The target is a UPF0033 domain-containing protein from Comamonadaceae.

Target sequence: MSGPNHNQRETPANQATPELDARGLGSPLPVLRAHRAMRELLPGEQLRVLTSHPQTVTEFQLLAKHVPGCELLSQEEREGSFVHLLLRRR

Starting nanobody binder, numbered sequentially along the chain: QVQLQESGGGLVQAGGSLRLSCAASGRTISDYVMGWYRQAPGKERELVATISSGGNTFYADSVRGRFTIARDNAKNTVYLQMNSLNPEDTAVYYCNAEDYDFGEEEYYSYWGQGTQVTVSS

Predicted structure:
Amino acid sequence: MSGPNHNQRETPANQATPELDARGLGSPLPVLRAHRAMRELLPGEQLRVLTSHPQTVTEFQLLAKHVPGCELLSQEEREGSFVHLLLRRR
Amino acid sequence: QVQLQESGGGLVQAGGSLRLSCAASGRTISDYVMGWYRQAPGKERELVATISSGGNTFYADSVRGRFTIARDNAKNTVYLQMNSLNPEDTAVYYCNAEDYDFGEEEYYSYWGQGTQVTVSS
């Protein structure tokens, strides 16, 4: 699977969404790491980011506003952590 | 500079509803992330709900399914509809507006003065 060319996106590609665990990191590190990880995705792929601090909620909303091709699909609180789902559109 | 003024707080019985309003002036809120926070006596201020400039919402677990945040950019106002209230919702509720200015590389955060919500059993 690693390194397939894009003409085969419908088959495999980790049917699981990649996850970035940024829990325990202070601002702005979770957003910076999420931005870097988004650059590694193919267009149409998603990234799930885990964070610990409620301030990351608005920080990820601002990330999606300011980074072309980055879309924030959802955010939820889960067991004292925060889960942000990002989509790379371009 | 954005000025924020909350209204709509008051005393309500458990199981009841209230709608809070946050009227903004000075600038339009269309580009801001808007939020509601609350602070109960002796506790830290906590995030309740946010709505991004693109309309994405977030709700704290304690209020999900009961509260709804909405923005009306034409009226420069953000609302918090609070249903199925219980005594644990008693707090001062604050409106917040946040943005990042790439041109000046500055983070902006503005707060209202708060409105009291008291839920009696």

All structures and changes in binding described here are predictions, and none has been measured.

The first mutant changes the binder's Ser52 to Lys, and it ranks far worse than the starting design. Ser52, in CDR2, rests against the target's Gln61. With lysine there, the calculation finds no reliable binding pose, so the new contacts are unknown. A long, charged side chain may be hard to fit where a small one sat so close to the target. The starting design remains the current lead.

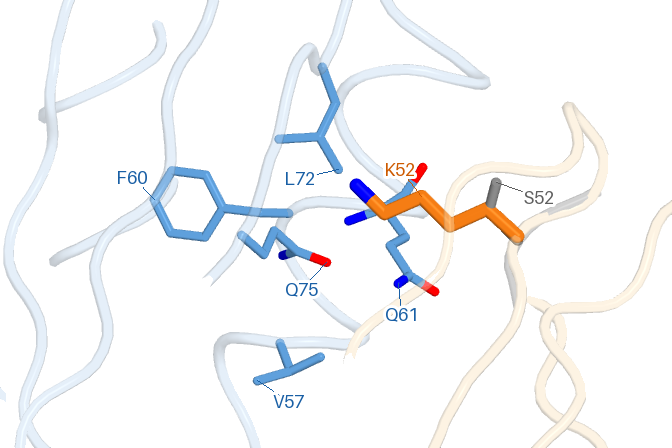
Ser52 to Lys, overlaid on the earlier pose near target Val57, Gln61 and Leu72, with the old side chain in gray, the new one in orange and target residues in blue. Each close-up shows one of several predicted models, with close polar atoms joined by dashes; some don't hold up in repeat predictions, and the text doesn't count them.

Changing the binder's Val33 to Thr is strongly disfavored by the calculation. This CDR1 valine nestles against Thr58, Gln61 and Leu62 on a target helix, and the mutant has no dependable pose. Threonine is nearly the same shape but trades a methyl group for a hydroxyl, which suggests a cost for burying a polar group here.

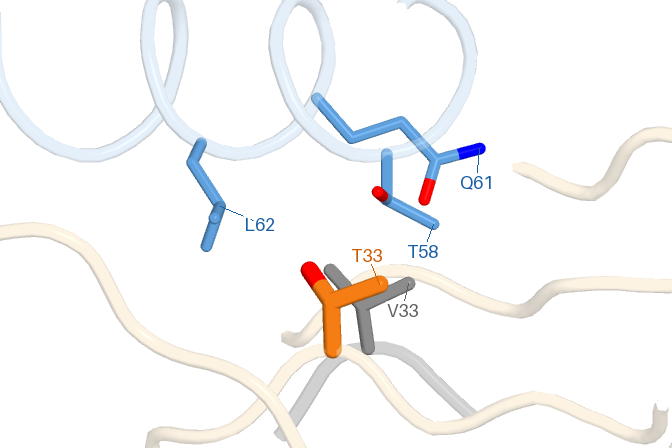
Val33 to Thr beside target Thr58, Gln61 and Leu62.

With the binder's Phe58 changed to Ile, the design ranks much worse. The CDR2 phenylalanine lies across the target's Val57 and its strand residues Gln75, Glu76, Glu77 and Phe82. The isoleucine mutant cannot be placed with confidence. Isoleucine is also hydrophobic, but its shorter, branched side chain probably cannot cover the same surface as a flat ring.

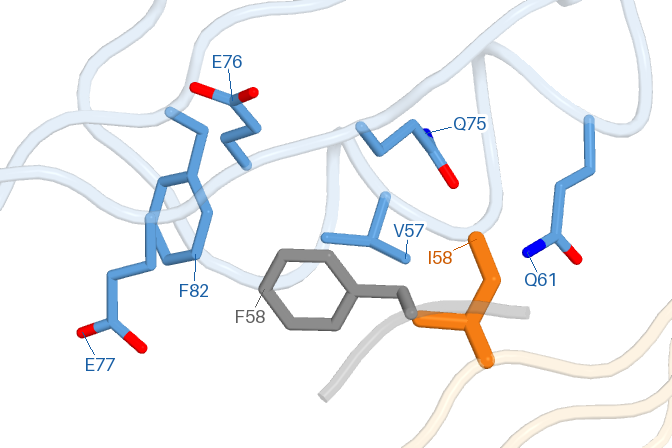
Phe58 to Ile near target Val57, Gln75, Glu77 and Phe82.

A mutant combining Ser52 to Phe with Tyr100 to Asn in the binder ranks far worse. In the current lead, Ser52 touches target Gln61, and the backbone of Tyr100, in CDR3, hydrogen bonds to target His66. The mutant's pose is uncertain. Crowding at position 52 would fit the lysine result, but losing the tyrosine could also alter the loop, and the two effects cannot be separated.

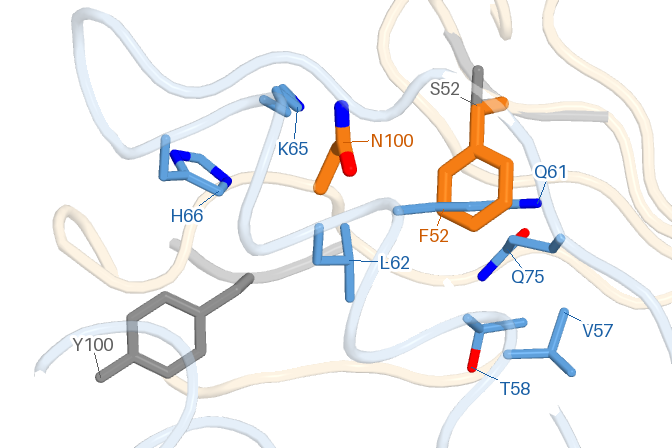
Ser52 to Phe and Tyr100 to Asn, overlaid on the earlier pose near target Gln61, Lys65 and His66.

The binder mutations Asp31 to Ser and Phe102 to Leu are together disfavored. Asp31, in CDR1, makes a backbone hydrogen bond to target Lys65, while Phe102, in CDR3, leans on target His66. No trustworthy complex emerges for the mutant. Serine could keep a backbone bond but removes a negative charge near the lysine, and leucine gives up ring-to-ring packing. Either might contribute.

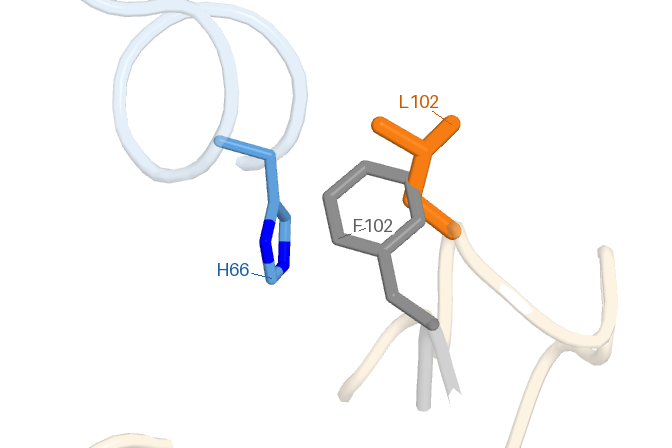
Phe102 to Leu, overlaid on the earlier pose beside target His66.

Pairing Asp31 to Phe with Phe58 to Tyr also gives a binder that ranks worse. Its position on the target is unresolved. The first mutation puts a bulky, uncharged ring on the residue that bonds to target Lys65. The second keeps the ring beside target Val57 and Phe82 but adds a hydroxyl that needs room and a partner. This pair does not show whether tyrosine alone would be tolerated.

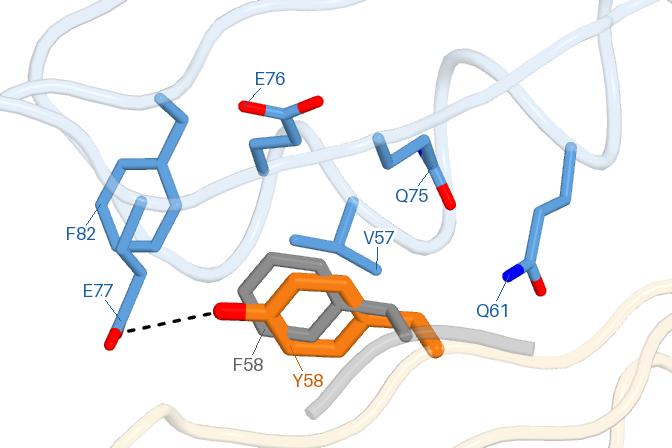
Phe58 to Tyr near target Val57, Gln75, Glu77 and Phe82.

The calculation strongly disfavors the binder carrying Val33 to Ile and Asp99 to Asn. It yields no convincing pose. Isoleucine adds a carbon where valine already meets target Thr58, Gln61 and Leu62. Asparagine removes the charge with which Asp99, in CDR3, forms a salt bridge to target Lys65. Overpacking and lost attraction are both plausible, though neither is tested alone.

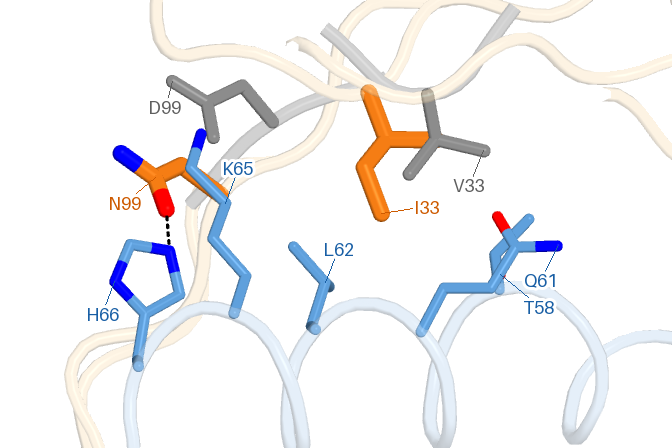
Val33 to Ile and Asp99 to Asn near target Thr58, Gln61, Leu62 and Lys65.

Replacing the binder's Phe58 with Val ranks far worse. As with isoleucine, the model cannot settle on a binding arrangement. Valine has even less reach across the patch between target Val57 and Phe82, supporting the inference that hydrophobicity alone is not enough at this position.

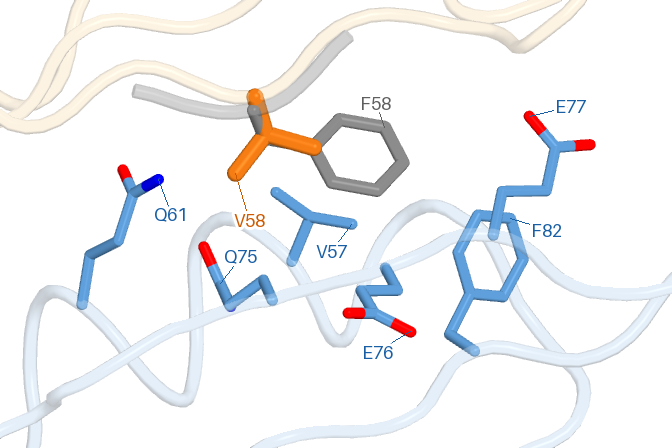
Phe58 to Val near target Val57, Gln75, Glu77 and Phe82.

Two CDR2 mutations, Thr50 to Ala and Ile51 to Val, together rank worse than the current lead. The binder's Thr50 both packs against target Thr58 and hydrogen bonds to target Gln61, whereas Ile51 only grazes Gln61. The mutant's contacts cannot be read reliably. Alanine lacks both the hydroxyl and the branch of threonine, making it the likelier cause, but a smaller residue at 51 may matter too.

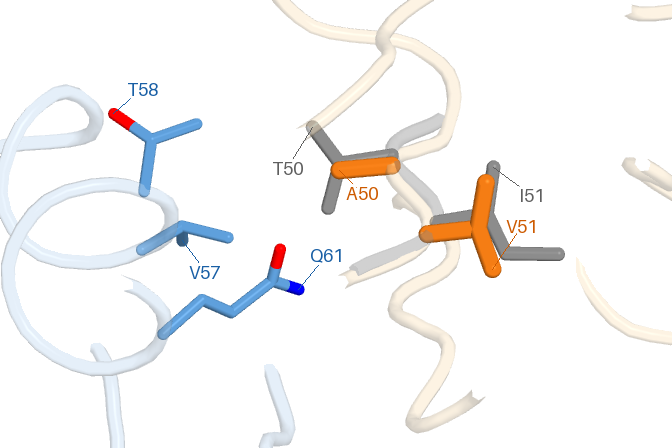
Thr50 to Ala and Ile51 to Val near target Val57, Thr58 and Gln61.

Phe58 to Thr combined with Phe102 to Leu is heavily disfavored. The binder loses the ring that covers target Val57 and the neighboring strands, along with the ring against target His66, and no credible pose results. The outcome agrees with the other small replacements at 58, although the leucine may share responsibility. None of the mutations so far is carried forward.

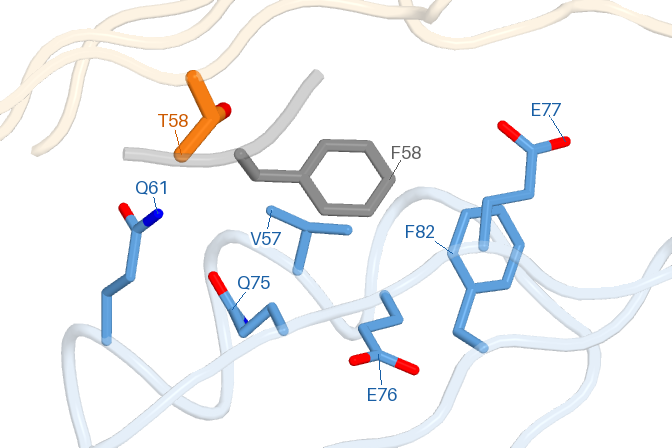
Phe58 to Thr near target Val57, Gln75, Glu77 and Phe82.

Changing the binder's Ile51 to Tyr ranks better. Isoleucine only brushed target Gln61, and tyrosine makes no consistent contact with the target at all. Nearby, however, the binder's Ser53 now packs against target Lys65. The ring may act indirectly by adjusting how CDR2 sits, so a residue need not touch the target to influence predicted binding. This mutant becomes the current lead.

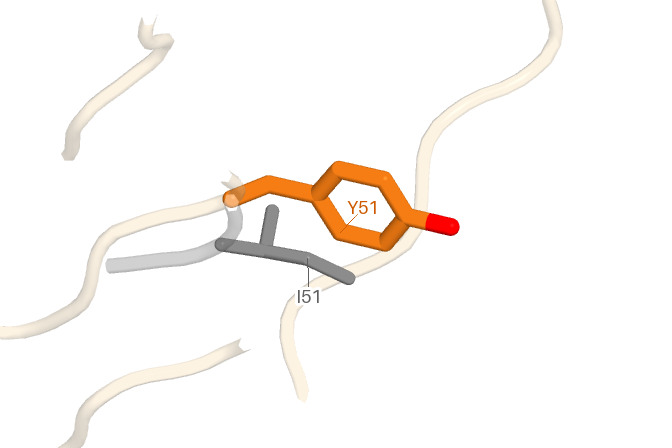
Ile51 to Tyr, with no target residue close enough to be drawn.

Adding Thr57 to Ile and Asp99 to Glu to that binder is favored by the calculation. Position 57, in CDR2, goes from having no lasting contact to lightly touching target Gln61. Asp99 had a salt bridge to target Lys65 and a hydrogen bond to His66, but the longer glutamate keeps neither and only skims Leu62.

Elsewhere, the binder's Thr50 gains packing against target Thr58, and its Asn56 against target Gln61 and Leu72. The binder's Asp31 and Ser53 lose their bond and packing, respectively, with Lys65, and its Glu98 loses packing on target Thr58. Closer CDR2 contact may outweigh these losses, though neither mutation can be credited alone. The salt bridge appears dispensable in this background. Both mutations join the current lead.

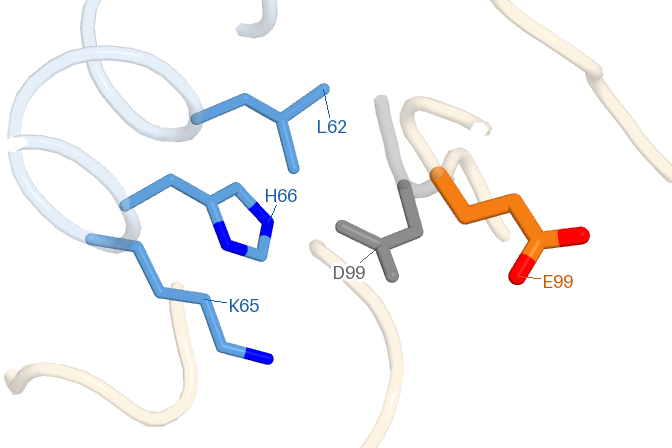
Asp99 to Glu near target Leu62, Lys65 and His66.

The mutant with Ser53 to Ala and Phe102 to Lys in the binder ranks worse. Alanine, like the serine before it, makes only faint contact with target Lys65. Lysine at 102 gives up the packing against target His66, where the binder's Tyr100 now rests instead. The binder's Phe58 and Asp61 also lose their packing on target Glu77. Losing the ring at 102 is a reasonable explanation, consistent with both leucine mutants, but that position is never changed alone. Neither mutation is kept.

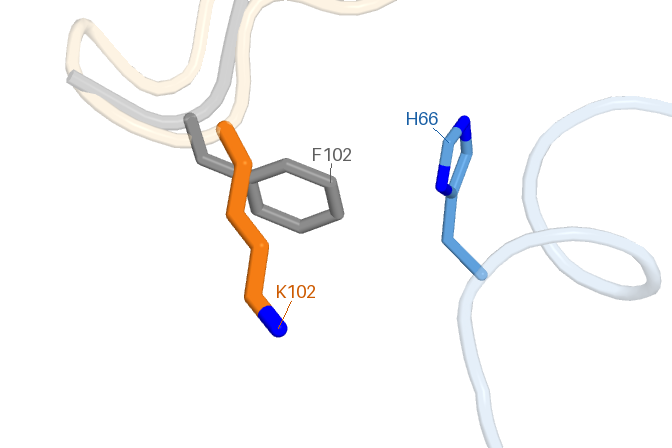
Phe102 to Lys beside target His66.

On its own, the binder mutation Ser52 to Gly is disfavored. Packing against target Gln61 dwindles to a light touch, and a new contact between the binder's Ser53 and target Lys65 does not compensate. Glycine removes the side chain and may loosen the loop. Taken with the lysine result, this suggests that position 52 needs a side chain, but a small one. Serine stays.

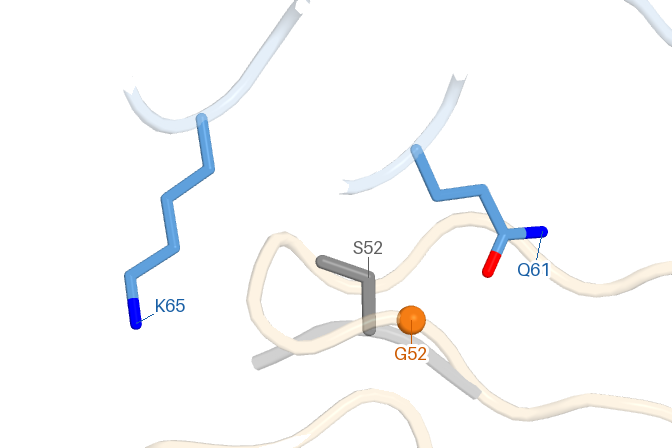
Ser52 to Gly near target Gln61 and Lys65.

With Thr50 to Ser and Asn56 to Val, the binder ranks far worse than the current lead. Serine preserves the hydrogen bond to target Gln61 but loses the packing against target Thr58. Valine, in CDR2, touches target Leu72 and Ser74, but gives up asparagine's contact with Gln61 and its hydrogen bond to the Leu72 backbone. The binder's Asp31 regains its bond to target Lys65, while its Leu47 leaves target Pro54 and its Glu98 moves away from the like-charged target Glu59. The lost CDR2 interactions probably dominate, in unknown shares, and both mutations are dropped.

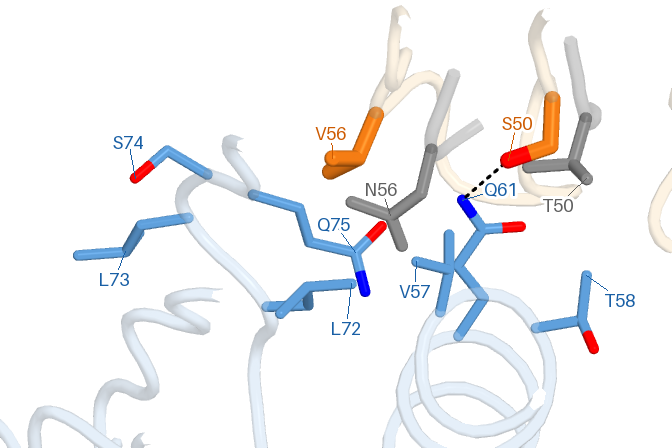
Thr50 to Ser and Asn56 to Val near target Thr58, Gln61, Leu72 and Ser74.

The binder mutations Tyr51 to Trp and Ser109 to Gln together rank better. Tryptophan only grazes target Gln61, as tyrosine does in the current lead, and position 109, in CDR3, has no persistent target contact before or after. The contacts do not explain the gain. A larger ring at 51 might support CDR2, but the glutamine could equally contribute. Both are carried forward.

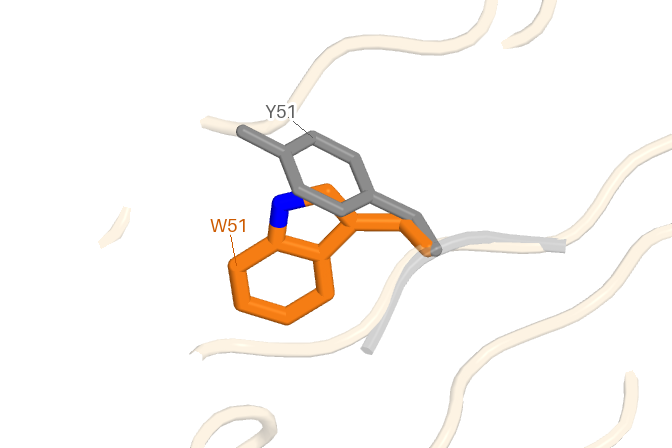
Tyr51 to Trp, with no target residue close enough to be drawn.

This mutant is the best design overall. It ranks far better than the start, has a confidently predicted interface, and carries Ile51 to Trp, Thr57 to Ile, Asp99 to Glu and Ser109 to Gln.

Final sequence: QVQLQESGGGLVQAGGSLRLSCAASGRTISDYVMGWYRQAPGKERELVATWSSGGNIFYADSVRGRFTIARDNAKNTVYLQMNSLNPEDTAVYYCNAEEYDFGEEEYYQYWGQGTQVTVSS

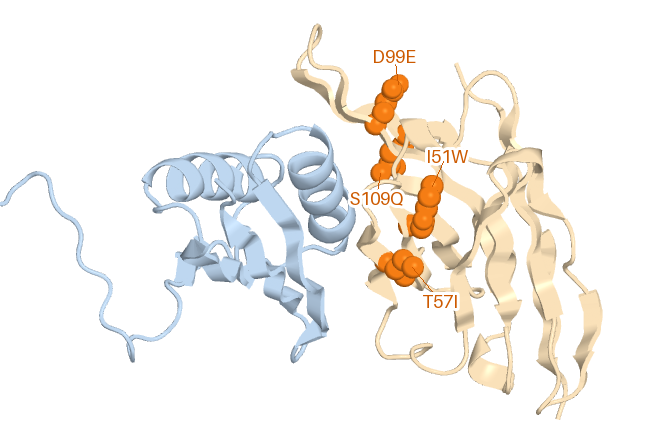
The final complex, with the target in pale blue, the binder in pale orange and side chains that differ from the start as orange spheres.

The predictions favor a binder that fits closely along the target helix bearing Thr58, Gln61 and Leu62 and extends onto the adjacent strands. On the binder, that means a compact, nonpolar valine at 33, a small serine at 52, and a broad phenylalanine ring at 58 to cover target Val57 and Phe82. Paired mutations also suggest keeping Thr50 and Asn56, which combine packing with hydrogen bonds to target Gln61 and the Leu72 backbone, and Phe102 against target His66. In the final model, the binder's Ser30 backbone and Ser53 bond to target Lys65, while its Leu47, Asp61, Glu98 and Tyr107 complete the interface.

The calculation disfavors added polarity at binder position 33, a long side chain or none at 52, and smaller, branched replacements at 58. The favored changes lie at positions with little direct contact in the final model: a large aromatic residue at 51 and, with less certain individual roles, Ile57, Glu99 and Gln109. For this target, the predictions favor preserving the closely fitted contact residues and varying those around them.